Refining a minibinder against an Archaeoglobus nucleotidyltransferase domain

The target is a nucleotidyltransferase domain-containing protein from Archaeoglobus sp., and the sequence used may be just one domain of it. The site is mostly helical, mixing aromatic side chains with arginines.

Target sequence: MTTDVRAHTVDESEREKIVKKLTEVLRGKEEVIFAYLHGSFLTGNFRDVDVAVYLTESKDVSYELNLEVELKEILKLPVDVRILNSAPLSFRFNVIKNGLILFSRDERARSEFESKTISEYHDFAYFRKRYRREALGI

Starting binder, 89 residues: DPLRRYIARRFGPYFRGERPLTLDAARDFLLFHFGDDDDDLEEYLALSAAEVRRLFNEPKTQKAVRIAAAMAGVDLDLDDFLARVRAAQ

Structure prediction before any mutation:
Amino acid sequence: MTTDVRAHTVDESEREKIVKKLTEVLRGKEEVIFAYLHGSFLTGNFRDVDVAVYLTESKDVSYELNLEVELKEILKLPVDVRILNSAPLSFRFNVIKNGLILFSRDERARSEFESKTISEYHDFAYFRKRYRREALGI
Amino acid sequence: DPLRRYIARRFGPYFRGERPLTLDAARDFLLFHFGDDDDDLEEYLALSAAEVRRLFNEPKTQKAVRIAAAMAGVDLDLDDFLARVRAAQ
């Protein structure tokens, strides 16, 4: 995995160039329907450029690893790629809440993905509070 | 009971060994049982494998596992479950 312990910092101009290049590369991949940038790259110092992609169909971890290698060569920065199609609920919700959309070629698909994830997370949070109160006594 | 049905649907497959217990699934379990509000979301998503294993060795976590399994209607072998957490990827 992309566990580069060295933190990176870029100024606003460099950040914009990275975002633009990342968008250009991902938009050129027909299987990528939409993509988000997320994680600490958006907020300051970062170890990886964190990318989440939604694909025409779910793929295995080899797709993530191959794309990470390609993007690292292009950006000259460590990149972490996650596929959203079957990602855990909390990860999907985090990307929606705190991420930056890079592009979308199908806004209906993206809207449906986001609505479903938000609805699922609201159930998660509701039952979390009930469970803690009723089963754990908190 | 909607709570029991939610727990059974959400975690039952992992308790019964029907779904692989990935590191992400273990993080989701910890977030569900111990995360406060949405502010903990990124913290739990960032837990390393070592941190997850450490947390599952804590008595309070193991108690939460037994309670959730009981709510899901699963007669859980806790030692087997913890072994799967240690192997999670």

All structures and binding outcomes described here are computed rather than measured.

At the start, the binder's helices 1 and 2 lie against target F124, F127 and Y131, and helix 5 also reaches Y131. Helices 2 and 3 meet the target stretch from P88 to N94. Each mutant is compared with the parent, the best design so far. Replacements always refer to binder residues.

The first mutant carries D1→S and D37→M, both in loops, and its predicted binding is reduced. Position 1 gives up a salt bridge to target R130. The methionine settles against target Y121, F124 and R128, but binder L31 loses touch with F124, and both L31 and F32 switch their backbone hydrogen bonds from target R132 to R128. The added packing apparently does not offset the losses.

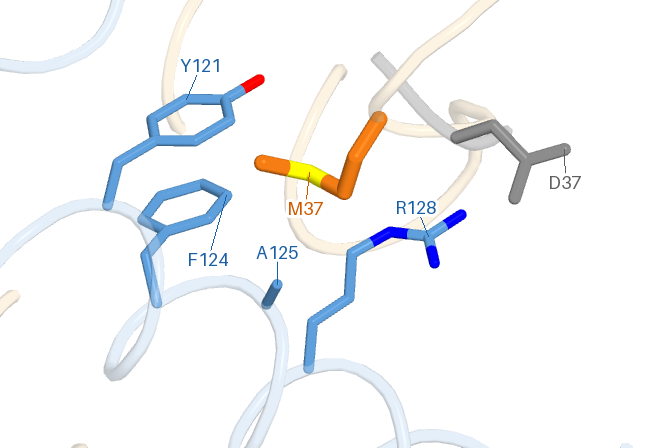
D37→M near target Y121, F124 and R128, with the old side chain gray, the new one orange and target residues blue. Here and below, any dashes link polar atoms that lie close in one sampled model; the discussion ignores those that don't recur across predictions.

Pairing L31→K in helix 2 with I67→Q in helix 5 reduces predicted binding. The lysine still touches target F124 but brings a positive charge close to target R128, which is probably unfavorable. The glutamine only grazes target Y131, and binder I7 and A64 lose their contacts with that tyrosine too.

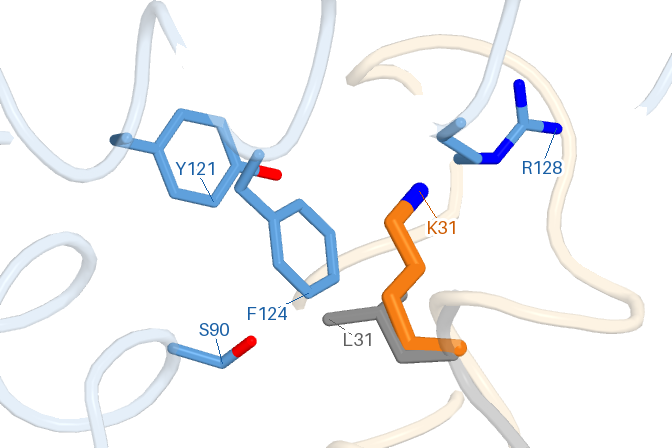
L31→K beside target F124 and R128.

With H33→M in helix 2 and D36→P in the following loop, predicted binding is improved. The histidine's packing and hydrogen bond with target Y131 disappear, though the backbone still bonds to target R132. Proline cannot keep the salt bridge to R132, but binder D37 takes it over, while binder L41 reaches target Y121 and binder A64 reaches target L136. Proline may help by stiffening the loop, although the two effects cannot be separated. This mutant becomes the parent.

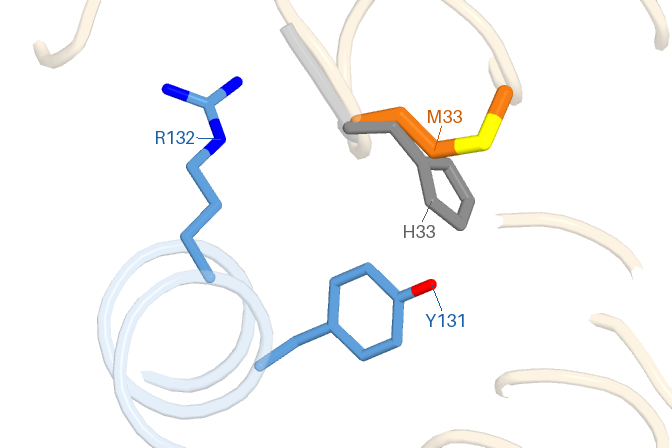
H33→M with target Y131 and R132.

The combination Y6→T, M33→R and D37→W reduces predicted binding. In helix 1, the tyrosine spanned target D123, F124 and F127, whereas the small threonine reaches only F127. The arginine touches target L136, and the tryptophan lies against target A125 and K129 but gives up the salt bridge to R132. The lost ring and lost charge pair are both plausible causes.

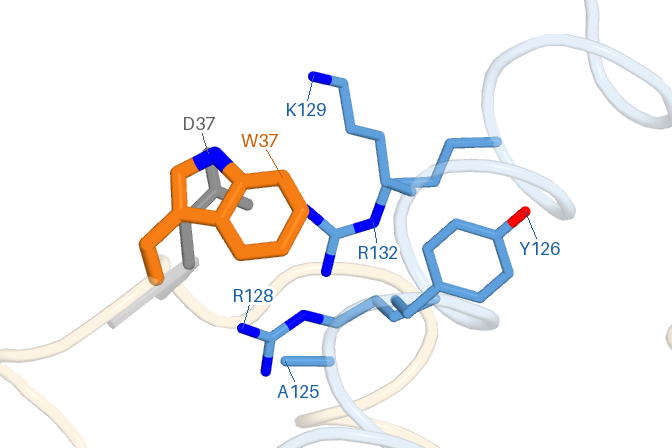
D37→W among target A125, R128, K129 and R132.

Predicted binding is greatly reduced by L3→P, Y6→N and L31→E together. Leucine 3 lay across target F127, R130, Y131 and E134, while proline merely brushes F127 and R130. Asparagine 6 loses target D123. The glutamate gains a salt bridge to target R128 and a hydrogen bond to Y121, but these seemingly cannot make up for stripping large side chains from helix 1.

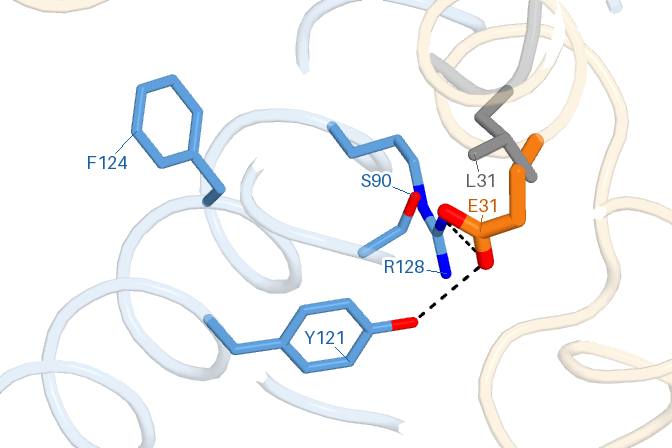
L31→E with target S90, Y121 and R128.

For D28→H in helix 2 with L45→K in helix 3, predicted binding is sharply reduced. The histidine trades a hydrogen bond to target S90 for contact with F124. The leucine rested on target S90, F91 and N94, but the lysine finds no lasting partner. Binder D24 also lets go of target R82 and P88, so this whole side of the interface appears to loosen.

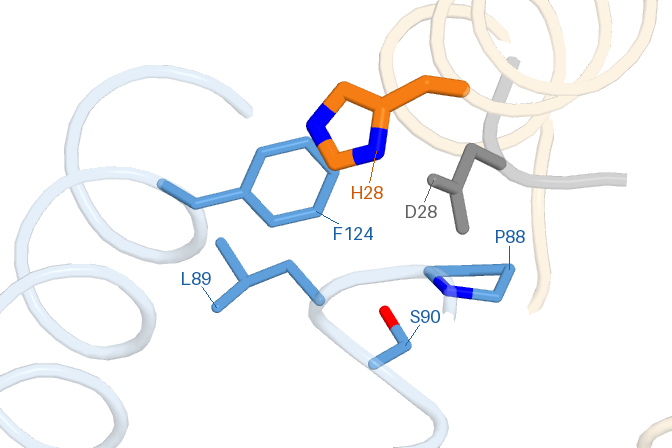
D28→H near target S90 and F124.

The mutant with P2→E in helix 1 and F29→M in helix 2 shows improved predicted binding. The glutamate keeps proline's contact with target F127 and adds a salt bridge to R130. Neither residue at position 29 engages the target consistently, so any effect there is probably indirect. The salt bridge is a tempting explanation, but it does not persist in later models of this design. Both replacements pass into the new parent.

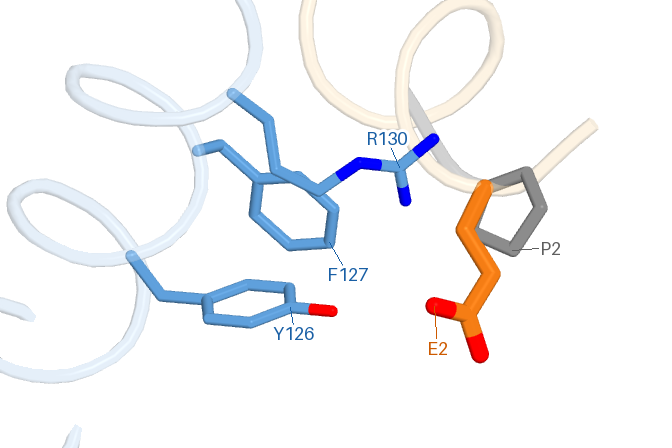
P2→E beside target F127 and R130.

D24→Q in helix 2 and A64→E in helix 5 leave predicted binding greatly reduced. The neutral glutamine still touches target P88 but loses the salt bridge to R82. The glutamate adds packing and a hydrogen bond with target Y131 while losing alanine's contact with L136. The missing charge pair may be responsible, or a large charged side chain may fit poorly where alanine sat.

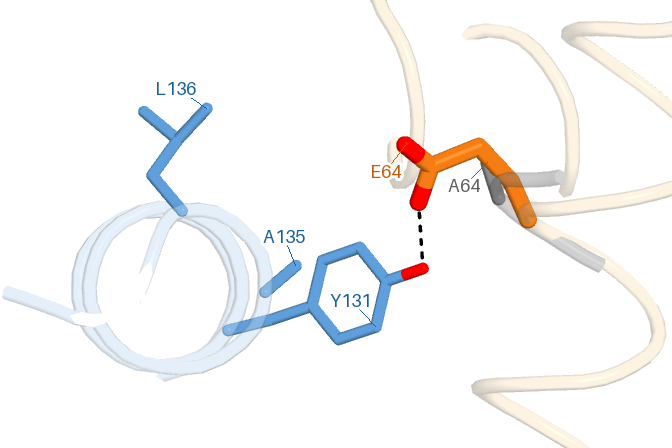
A64→E near target Y131 and L136.

Introducing F32→L in helix 2 and E42→N in helix 3 reduces predicted binding. The phenylalanine nestled among target F124, F127, R128 and Y131, and the smaller leucine no longer reaches F127. Position 42 keeps its hydrogen bond to target N94, which makes the missing ring the likelier cause.

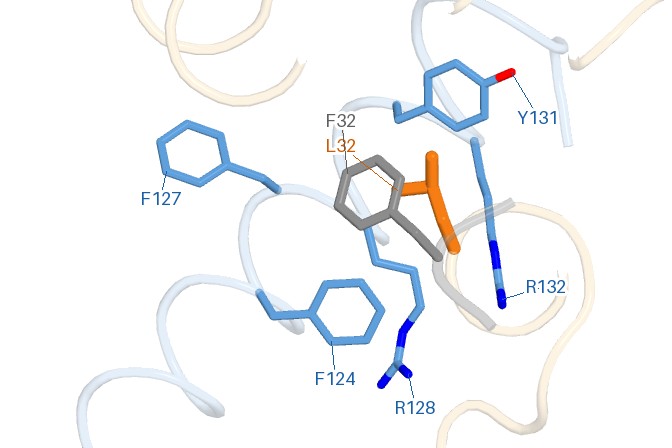
F32→L among target F124, F127, R128 and Y131.

When Y6→F, R10→T and D28→E are combined, predicted binding is improved. The phenylalanine touches target F124 as well as D123 and F127. In helix 1, the threonine drops the arginine's faint contacts with target L89 and F124. The glutamate, one carbon longer than aspartate, keeps the hydrogen bond to target S90, lies against P88 and reaches the backbone of L89 and S90. Backbone amides near the start of a helix are good partners for a carboxylate, so this may explain the gain. All three replacements join the parent.

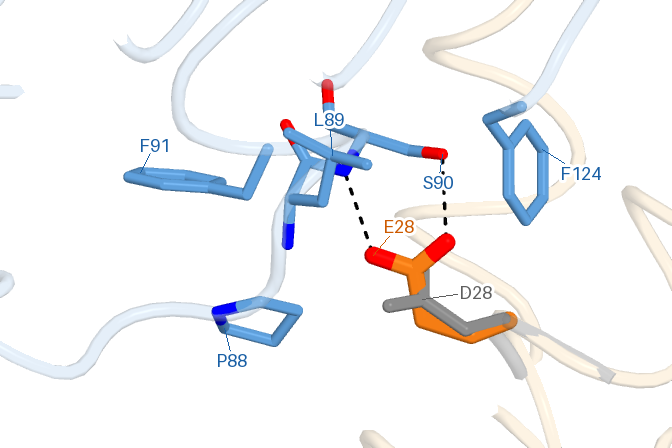
D28→E with target P88, L89 and S90.

Predicted binding is essentially unchanged by E2→P, F6→Y and M33→F. Proline touches target F127 as the glutamate did, tyrosine loses target F124, and phenylalanine 33 adds contact with target Y131. These differences may be minor or may cancel. The parent stays.

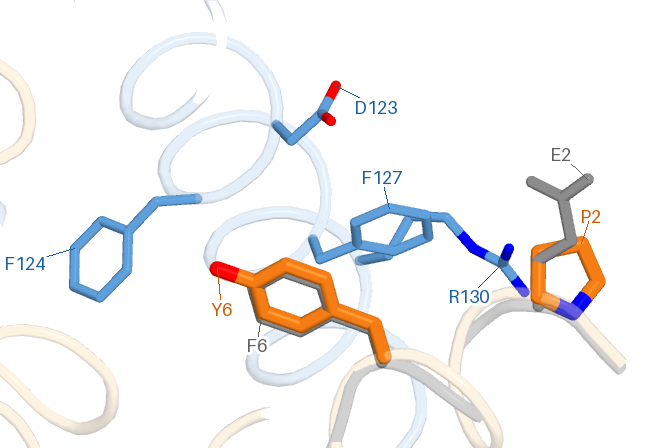
F6→Y and E2→P near target D123, F124, F127 and R130.

F34→V and G35→E, where helix 2 ends, also leave predicted binding about unchanged. The valine loses contact with target L136, while the glutamate touches target I138. Backbone hydrogen bonding to target R132 shifts from binder positions 33 and 35 to 34, suggesting that this turn can hold the arginine in several ways. Neither replacement is kept.

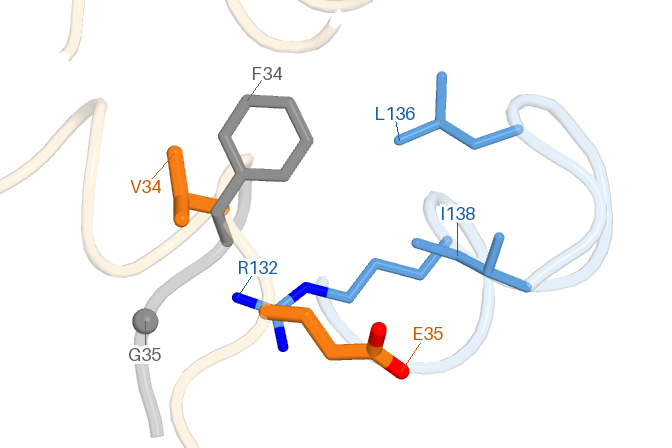
F34→V and G35→E with target R132, L136 and I138.

With F32→D and D37→Q, predicted binding is greatly reduced. The aspartate forms a salt bridge to target R128 but abandons the ring's packing with F124, F127 and Y131. Position 37 moves its backbone hydrogen bond from target R128 to Y121. As the leucine mutant also suggests, position 32 seems to need a large nonpolar surface, for which a charge pair is a poor substitute.

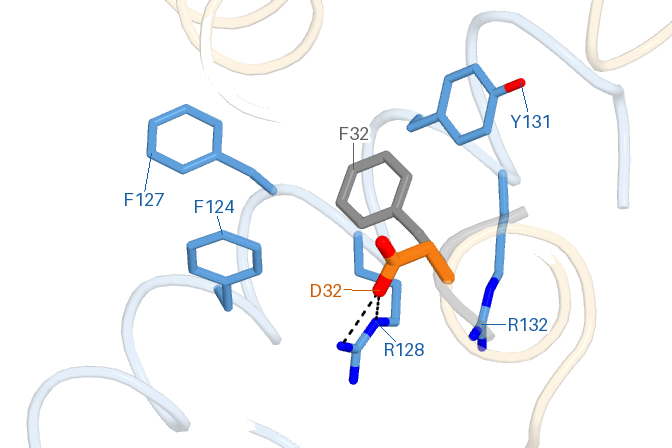
F32→D among target F124, F127, R128 and Y131.

At the binder's N-terminus, D1→F and E2→N leave predicted binding effectively unchanged. The salt bridge from position 1 to target R130 gives way to a backbone hydrogen bond, and the asparagine only skims target F127. Acidic residues therefore look dispensable at this tip. The parent is retained.

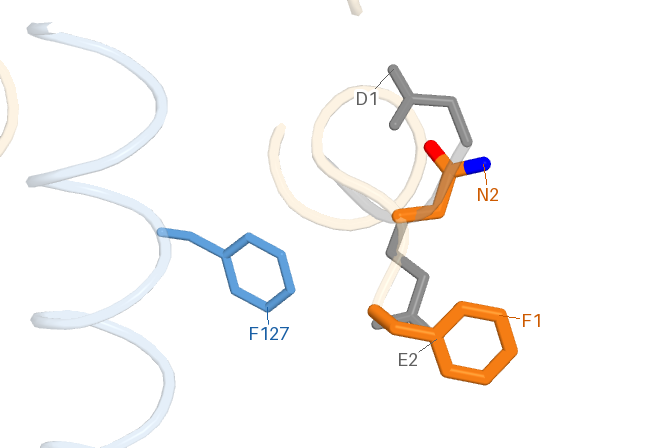
D1→F and E2→N near target F127, with the old binder laid onto the new pose.

The mutant bearing F6→Y and I67→T has roughly unchanged predicted binding, so it is set aside. Tyrosine again loses target F124. The threonine touches target A135 in place of isoleucine's light contacts, and binder D38 gains a salt bridge to target R128. Either ring seems acceptable at position 6, which argues against crediting Y6→F for the earlier gain.

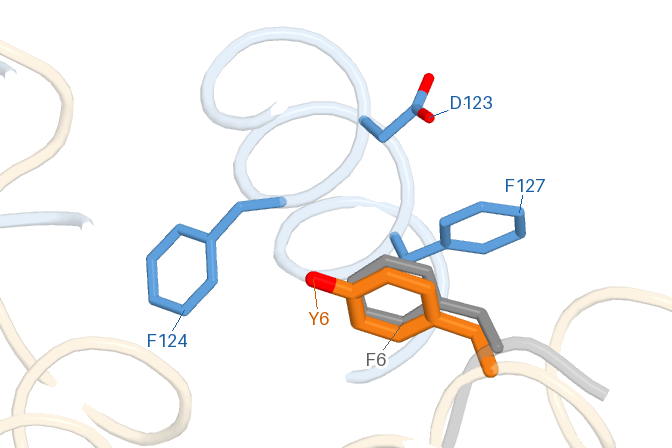
F6→Y with target D123, F124 and F127.

Combining L3→M with M33→W reduces predicted binding. The methionine keeps leucine's contacts and adds target E134, while the tryptophan adds target Y131. The contacts do not explain the decline.

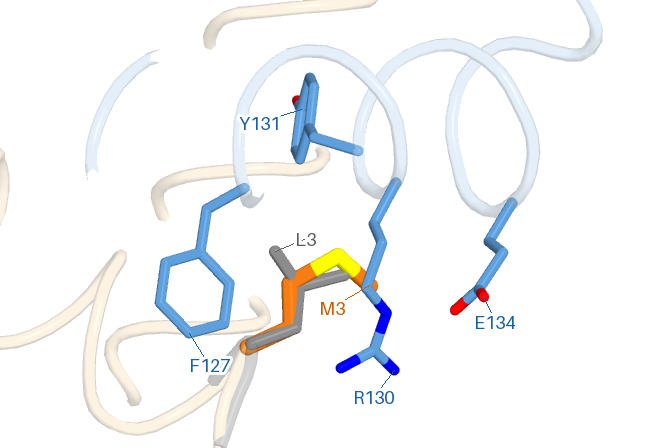
L3→M against target F127, R130, Y131 and E134.

L3→I, with M71→L in helix 5, leaves predicted binding nearly unchanged, and the parent stands. The isoleucine still meets target F127, R130 and Y131, and the leucine still meets Y131, as expected for hydrophobic replacements of similar size.

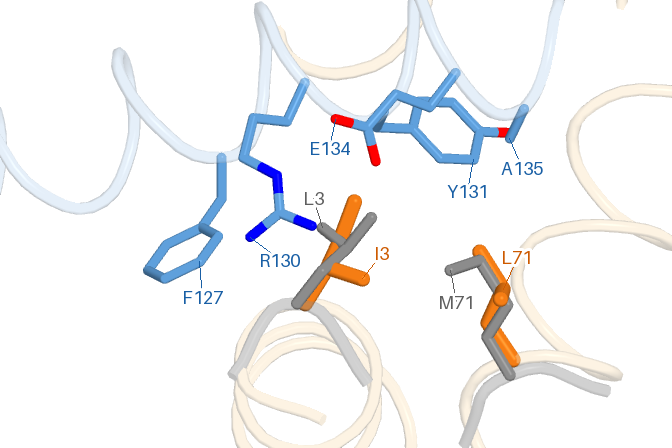
L3→I and M71→L near target F127, R130 and Y131.

The best design is the parent formed by Y6→F, R10→T and D28→E, which also carries P2→E, F29→M, H33→M and D36→P. Its predicted binding is greatly improved over the start, and its interface is modelled with confidence.

Final sequence: DELRRFIARTFGPYFRGERPLTLDAAREMLLFMFGPDDDDLEEYLALSAAEVRRLFNEPKTQKAVRIAAAMAGVDLDLDDFLARVRAAQ

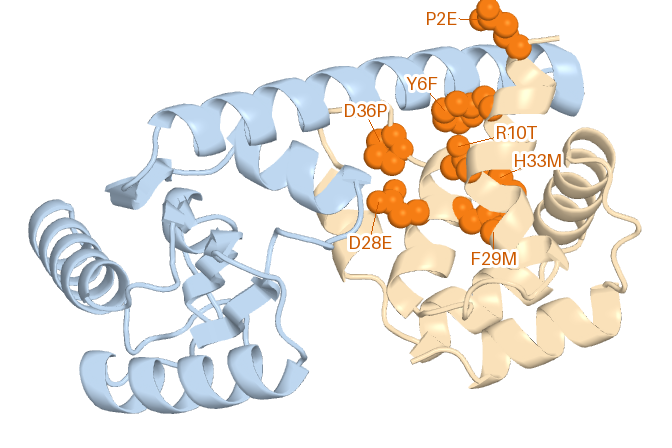
The final complex, with the target pale blue, the binder pale orange and side chains that differ from the start as orange spheres.

Since every mutant combines replacements, preferences at single positions remain inferences. Across target F124, F127 and Y131, the predictions favor nonpolar coverage: phenylalanine at binder position 32, an aromatic ring at 6, leucine or isoleucine at 3, and methionine or leucine at 71. Near target R82 and P88 to N94, they favor aspartate at binder position 24, glutamate at 28 and leucine at 45. Binder residues 31 to 35 offer backbone hydrogen bonds to target R132, and the favored design follows them with proline at 36 and keeps alanine at 64, against target L136.

The predictions argue against shrinking the side chains at binder positions 3, 6 and 32, removing the charge at 24, placing a positive charge near target R128, or putting charged residues at 32, 45 and 64. Binder positions 1, 2, 34 and 35 look more forgiving. New salt bridges, in these models, do not appear to compensate for lost packing on the target's aromatic face.